Researcher: The target is an Hpt domain-containing protein from Roseivivax.

Target sequence: MQAIRQRFLDGLEERLAEMESLVDLLDDPNSASRVWAEIRMRVHRIAGVAGSLGFAALGARAAQIDNAIEAMPQQGAPLKDATLRAAMDSLLDDIDEILEIESAA

Starting minibinder: SHTFRLIERILGFAQRQFDRGDDRHFMRPSRLAIRFTARFIRSGAAAAHPGEARKVKEGAKVLLADVEKLEPSDAVEKIIAGLREVIRQL

Predicted starting complex, target first:
């Protein structure tokens, strides 16, 4: 359990950096659908594991975003894009906070 | 090195958000850059790769100069302190 938890935390830092870069790429509408799929893949993994490792709030937010991306219309409706970007920003803030707390411990 | 490339990418993103006038969106990548740079130093990688360390130092100095112009807040002051510390160690 502790070793699995630590591997998850080590991976979270890299996932944060990757997802920051992916969110930056969402400003290009030509690649947005592909970029959302890349984000979803990472978010899906977090949603699948985080709750069992003591990060229930993170897992719940990741699951909400995973579902929201899946429910996205074929082209991603403009109205939902702003809401989903805000949710991503909150997810990244949650990860950043966890990493800050865990590194202090 | 892998850590250097992550730092370079994150610093670039923070700088672009700052240049766009998006004060709120640059802060998380700034905190992330500070954390990865601290790891880069702590692991010995900065000492082993002085050219990479010099590039990180320069990018951090540019961002610091810009962030120092912002209206003070607890979040801004934390970023300033973090940037100053990693610059000092590099």

Modeller: The complexes are computer models, so both structures and binding outcomes are predictions rather than measurements.

Researcher: Would a variant changing the binder's Ile10 to Trp be preferred over the starting design?

Modeller: No; neither is predicted to bind better. On binder helix 1, Ile10 only grazes target Ala17, whereas Trp lies against Ala17, Glu20 and Ser21. Binder Arg31 also gains packing with target Asp96. The extra contact brings no clear advantage, so the start remains the running best.

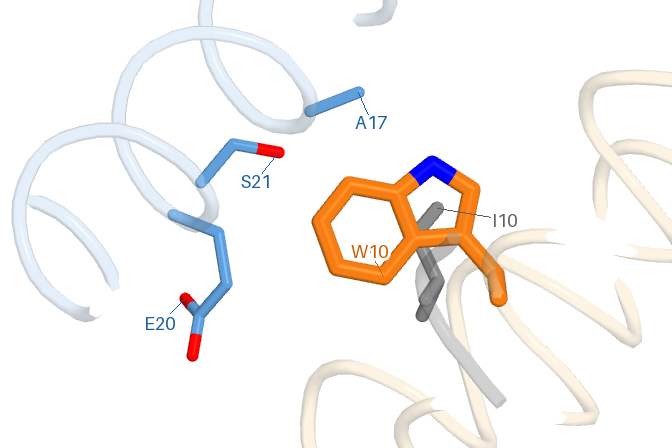
Binder Ile10 to Trp beside target Ala17, Glu20 and Ser21, with the old side chain gray, the new one orange and target residues blue. These views use one predicted model apiece and draw its polar contacts as dashes; the discussion ignores those that don't recur across predictions.

Researcher: Does changing Leu6 to Phe, Arg28 to Asn and Arg31 to Tyr weaken binding?

Modeller: Yes, it is predicted to, and the variant cannot be placed reliably. Binder Leu6 has no stable contact, but on helix 2, Arg28 forms salt bridges with target Glu20, Asp89 and Asp93, and binder Arg31 with target Asp96. Losing positive charge opposite these acids probably hurts, though the changes are not separated.

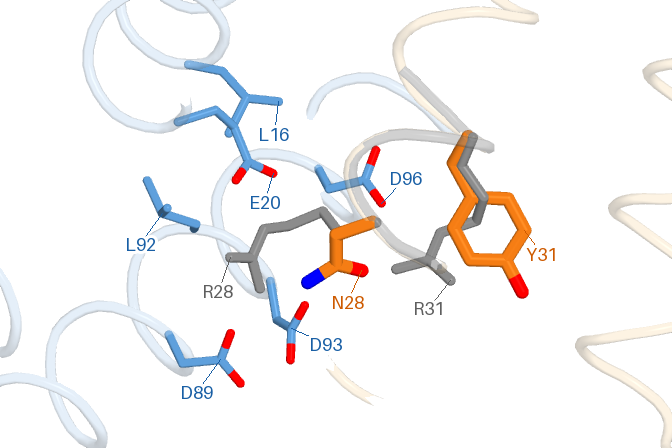
Arg28 to Asn and Arg31 to Tyr, overlaid on the earlier pose near target Glu20, Asp89, Asp93 and Asp96.

Researcher: What is the expected outcome of Arg9 to Gln, Arg35 to Lys and Phe36 to Asp?

Modeller: Binding is likely impaired, with no dependable arrangement of the complex. In the running best, Arg9 skims target Ser21, Arg35 pairs with target Asp96, and Phe36 rests on target Glu13 and Ala17. Asp could be repelled by Glu13, and Lys offers less reach than Arg, but no single change can be blamed.

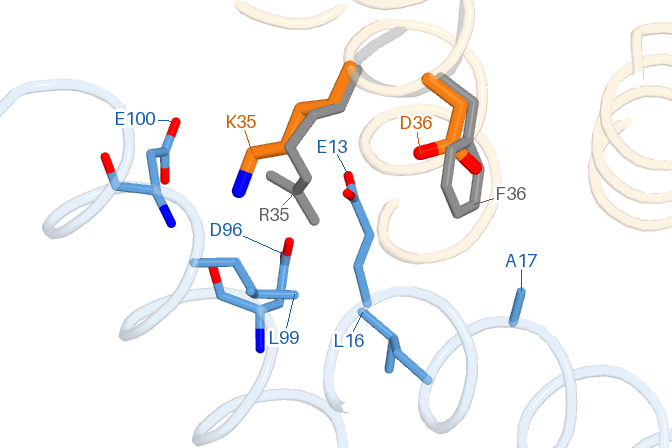
Arg35 to Lys and Phe36 to Asp, overlaid on the earlier pose near target Glu13, Ala17 and Asp96.

Researcher: Would Arg28 to Ile alone be preferred over the running best?

Modeller: No, the running best is predicted to bind better. Besides its salt bridges, binder Arg28 hydrogen-bonds to the backbone of target Asp89 and lies against Glu20, Leu92 and Asp96. Ile can supply neither the charge nor the hydrogen bond, which may be why this variant finds no convincing position.

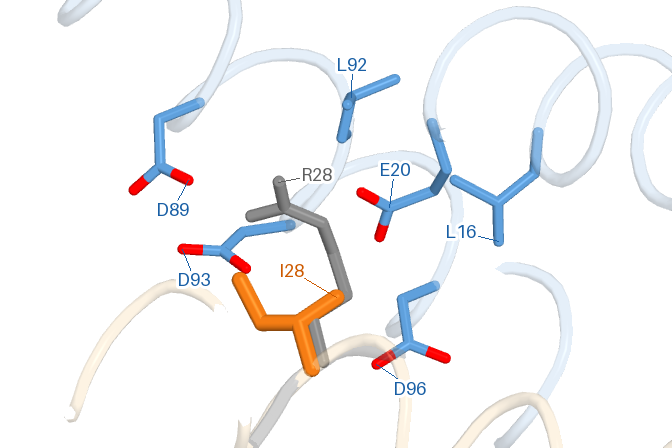
Arg28 to Ile, overlaid on the earlier pose near target Glu20, Asp89, Leu92 and Asp93.

Researcher: Does combining Pro29 to Tyr, Leu32 to Trp and Arg35 to Val weaken binding?

Modeller: Yes, according to the prediction, which leaves the placement uncertain. Binder Pro29 brushes target Glu20, Leu32 sits on target Leu16 and Ala17, and Arg35 pairs with target Asp96. The large rings may crowd this face of helix 2, and Val cannot form a salt bridge; either could contribute.

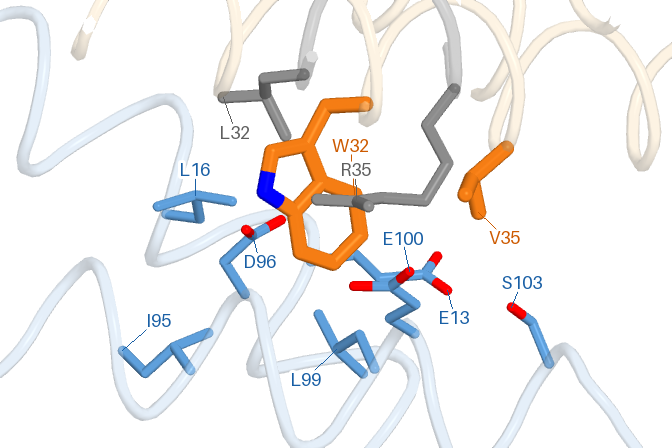
Leu32 to Trp and Arg35 to Val, with target Glu13, Leu16, Asp96, Leu99 and Glu100.

Researcher: Give the expected outcome of Arg9 to Met, Phe36 to Leu and Arg39 to Glu.

Modeller: Binding is likely impaired, and the new contacts are unresolved. Binder Arg9 has only a glancing contact with target Ser21, while Phe36 covers target Glu13 and Ala17, and Arg39 forms a salt bridge with that glutamate. Reversing the charge at 39 is a plausible cause, but it is not isolated.

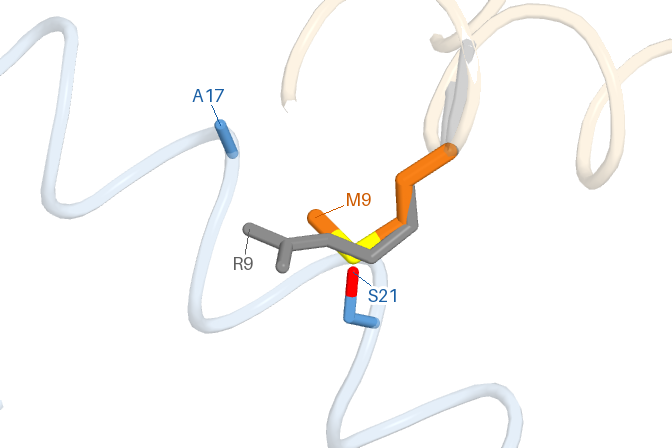
Arg9 to Met, overlaid on the earlier pose near target Ala17 and Ser21.

Researcher: Would a variant with Arg9 to Met, Phe13 to Thr and Arg24 to His be preferred?

Modeller: Yes, it is predicted to bind far better and becomes the running best. Where binder Arg9 hardly reaches target Ser21, Met settles against Ala17, Glu18 and Ser21. Binder Thr13 keeps Phe's contact with target Asp24, adds Glu20 and hydrogen-bonds to Ser21. Binder position 24 has no stable contact either way.

Binder Ile10 and Pro29 also now meet target Glu20, and binder His25 hydrogen-bonds to target Asp89. A flexible nonpolar chain and a small polar one may seat helix 1 more closely, but the gain belongs to the changes together.

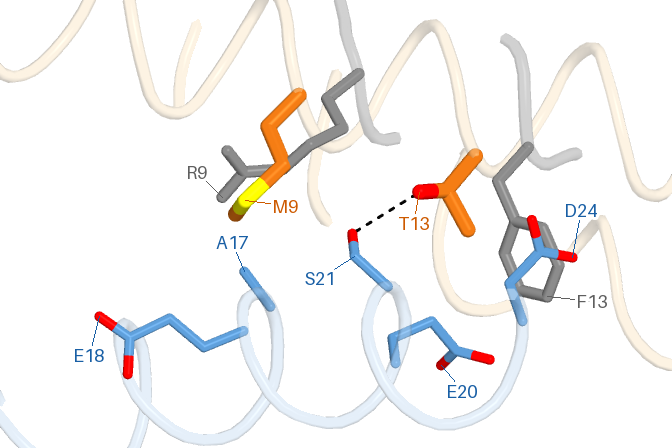
Phe13 to Thr and Arg9 to Met, with target Ala17, Glu18, Glu20, Ser21 and Asp24.

Researcher: On that background, does Phe36 to Leu weaken binding?

Modeller: No, it strengthens predicted binding and is carried forward. Leu keeps the contact with target Glu13 but gives up Ala17. Binder Arg39 gains a hydrogen bond to the backbone of target Asp10 and a salt bridge with Glu14, while binder Arg20 loses its bridge to target Asp27. The smaller side chain may help Arg39 reach its partners. Leu36 also appears in an earlier unfavorable combination, so a group's result need not apply to each member.

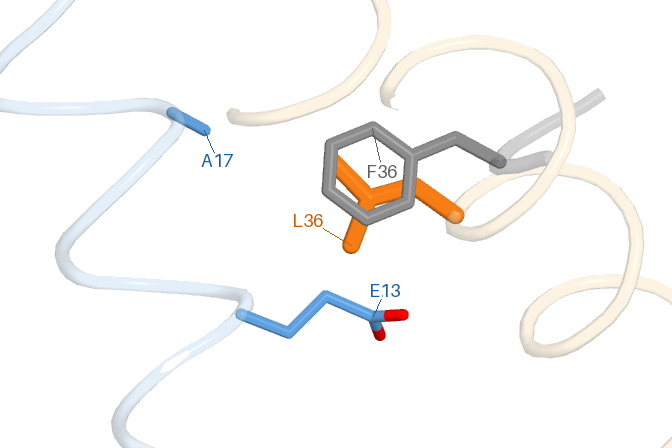
Phe36 to Leu, with target Glu13 and Ala17.

Researcher: What is expected of Arg39 to Met relative to the running best?

Modeller: Binding is likely impaired. Met rests on target Glu13, but loses Arg's salt bridges to Glu13 and Glu14 and its contacts with Asp10. Binder Arg35 gains packing against target Glu13 as binder Leu36 loses it. In this design, nonpolar contact seems a poor substitute for charge pairing.

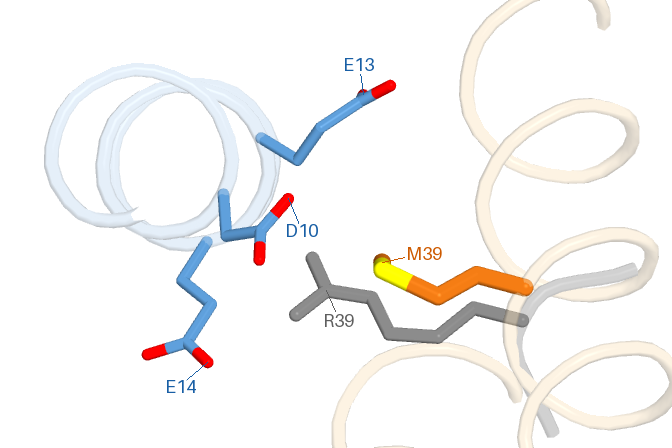
Arg39 to Met, with target Asp10, Glu13 and Glu14.

Researcher: Would Ile10 to Lys, His25 to Asn and Arg35 to Lys together be preferred?

Modeller: No, the running best is predicted to bind far better, and the variant has no trustworthy placement. Binder Ile10 lies on target Ala17 and Glu20, His25 hydrogen-bonds to target Asp89, and Arg35 bridges target Asp96 and Glu100 while touching Leu99. The individual effects are unknown, but added positive charge evidently does not suffice on this acidic surface.

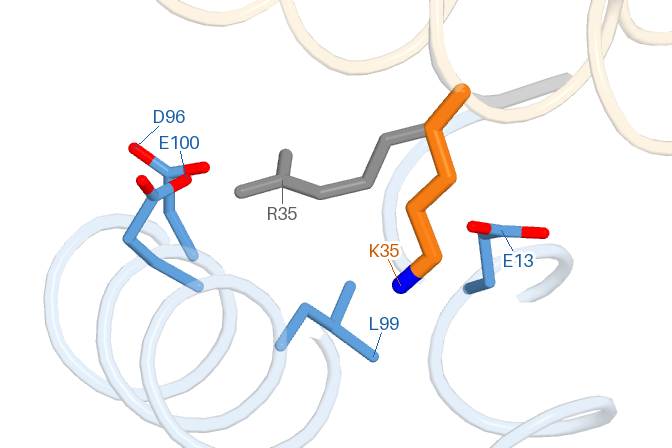
Arg35 to Lys, overlaid on the earlier pose near target Glu13, Asp96, Leu99 and Glu100.

Researcher: Does changing Arg28 to Val, Pro29 to Asn and Arg35 to Tyr weaken binding?

Modeller: Yes, predicted binding falls sharply, and no reliable complex emerges. The changes remove the binder arginines that pair with target Glu20, Asp89, Asp93, Asp96 and Glu100, along with the proline against Glu20. The lost charge pairing probably matters, though each change's share is unclear.

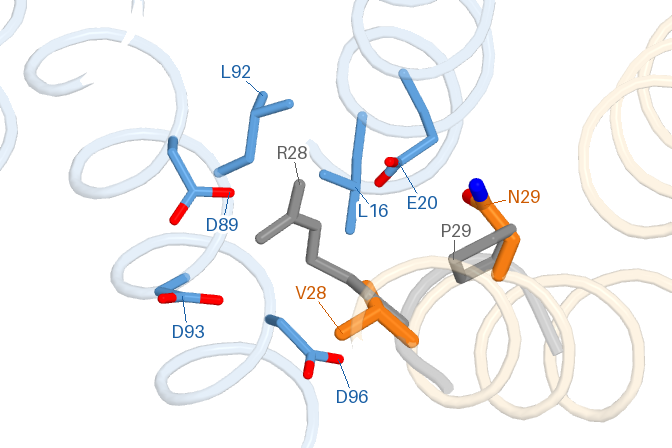
Arg28 to Val and Pro29 to Asn, overlaid on the earlier pose near target Glu20, Asp89 and Asp93.

Researcher: Report the expected outcome of Arg28 to Asn by itself.

Modeller: Binding is likely much impaired, with the binder's position unresolved. Asn is neutral and presumably too short to span target Glu20, Asp89 and Asp93 as Arg does. Since both Ile and Asn fare worse as single changes, this site appears to need a long, positive side chain.

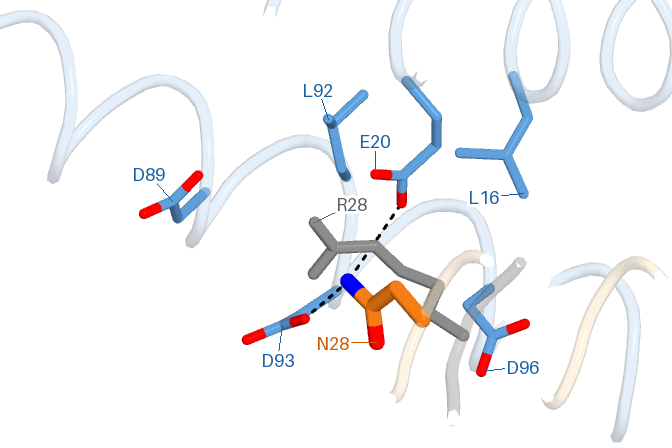
Arg28 to Asn, with target Glu20, Asp89, Leu92, Asp93 and Asp96.

Researcher: Would His25 to Met be preferred for engaging the target?

Modeller: No; neither is predicted to bind better, so His stays. On binder helix 2, His25 hydrogen-bonds to target Asp89, while Met makes no lasting contact. That bond seems dispensable, perhaps because binder Arg28 already engages the same aspartate.

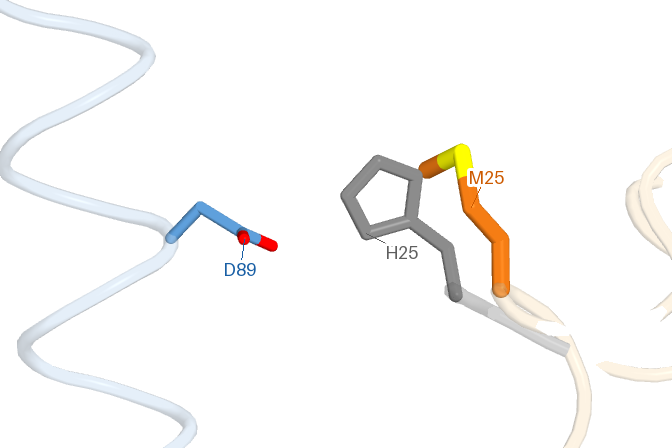
His25 to Met, with target Asp89.

Researcher: Does Gly51 to Glu weaken binding?

Modeller: No, modelled binding looks unaffected, and Gly is retained. Position 51 is on binder helix 3, where neither residue holds a contact with the target, so the negative charge is probably too distant to matter.

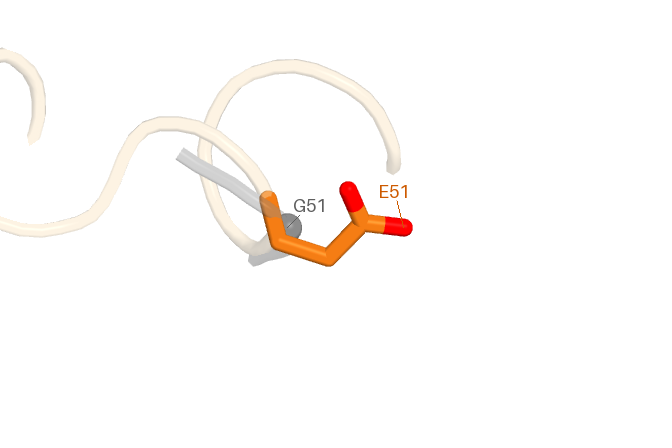
Gly51 to Glu, with no target residue near enough to draw.

Researcher: What is the expected outcome of Ile10 to Val?

Modeller: Binding is likely impaired. Val keeps target Ala17 but no longer reaches Glu20. Binder Met9 also loses target Ala17 and Glu18, and binder Arg39 loses its hydrogen bond to target Asp10. New contacts from binder Leu6 to target Ala17 and binder Leu32 to target Glu13 apparently do not compensate. With Trp tolerated earlier, position 10 may need a minimum reach without rewarding extra bulk.

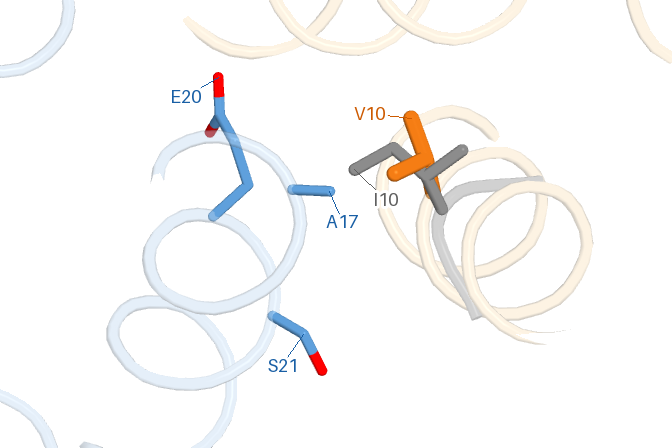
Ile10 to Val, with target Ala17, Glu20 and Ser21.

Researcher: Would Leu32 to Ile be preferred over the running best?

Modeller: Yes, it is predicted to bind better and takes over as the running best. Ile keeps target Leu16 and Ala17 and adds Glu20. Binder Arg31 gains packing with target Glu100, and binder Arg35 with target Glu13, while binder Arg39 shifts a salt bridge from target Glu13 to Asp10. Leu and Ile are the same size, so the different branching probably fits this surface better.

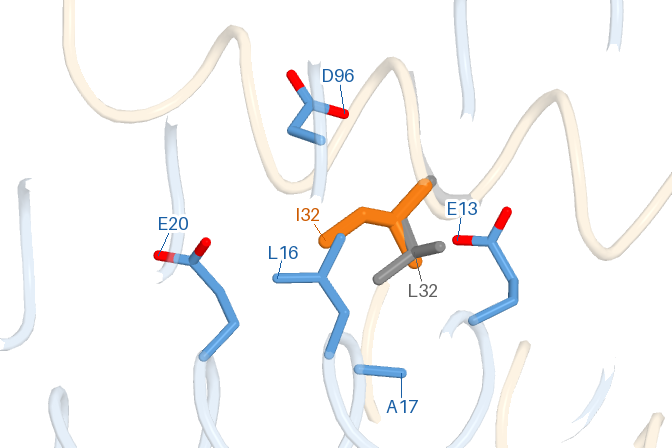
Leu32 to Ile, with target Leu16, Ala17 and Glu20.

Researcher: Does combining Met27 to Lys, Pro29 to Ala and Arg39 to Met weaken binding?

Modeller: No, predicted binding looks about the same, and the changes are not kept. Binder position 27 has no stable contact in either form, Ala29 only skims target Glu20 where Pro rests against it, and Met39 touches target Glu13 in place of Arg's links to Asp10 and Glu14. Binder His24 gains a hydrogen bond to target Asp93, while binder Ile10 and Arg28 lose packing with target Ala17 and Glu20, respectively.

Arg39 to Met is unfavorable alone in the earlier background. Its companions or Ile32 may offset that here, but the contacts do not settle why.

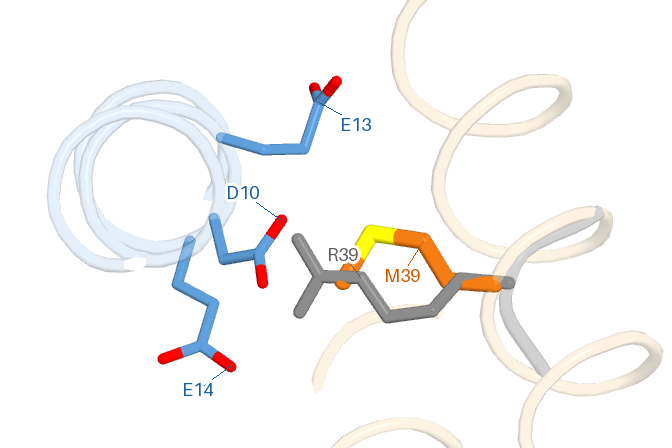
Arg39 to Met in this variant, with target Asp10, Glu13 and Glu14.

Researcher: Which design is best overall?

Modeller: The one carrying Arg9 to Met, Phe13 to Thr, Arg24 to His, Leu32 to Ile and Phe36 to Leu. Its interface is confidently modelled, and it is predicted to bind far better than the start.

Its sequence: SHTFRLIEMILGTAQRQFDRGDDHHFMRPSRIAIRLTARFIRSGAAAAHPGEARKVKEGAKVLLADVEKLEPSDAVEKIIAGLREVIRQL

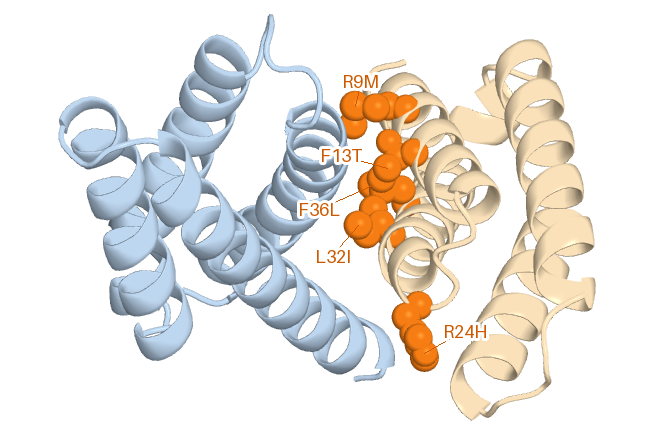
The whole final complex, with the target pale blue, the binder pale orange and side chains that differ from the start as orange spheres.

Researcher: What does this target want from a binder?

Modeller: The predictions favor well-placed arginines facing its acidic helices, around a compact nonpolar patch. Binder Arg28 has the strongest support, reaching target Glu20, Asp89 and Asp93. Binder Arg31 and Arg35 pair with target Asp96, though neither is changed alone, and binder Arg16 and Arg20, never varied, pair with target Asp24. The value of binder Arg39 depends on context.

Over target Glu13, Leu16, Ala17 and Glu20, the predictions favor medium-sized aliphatic side chains: binder Ile10, Ile32 and Leu36. Flexible Met9 and small, hydrogen-bonding Thr13 are favored as part of a group near target Ser21.

They argue against replacing binder Arg28, shortening Ile10 or removing several interface arginines together. Extra bulk, contact or positive charge does not by itself promise better predicted binding; the side chain has to suit its position.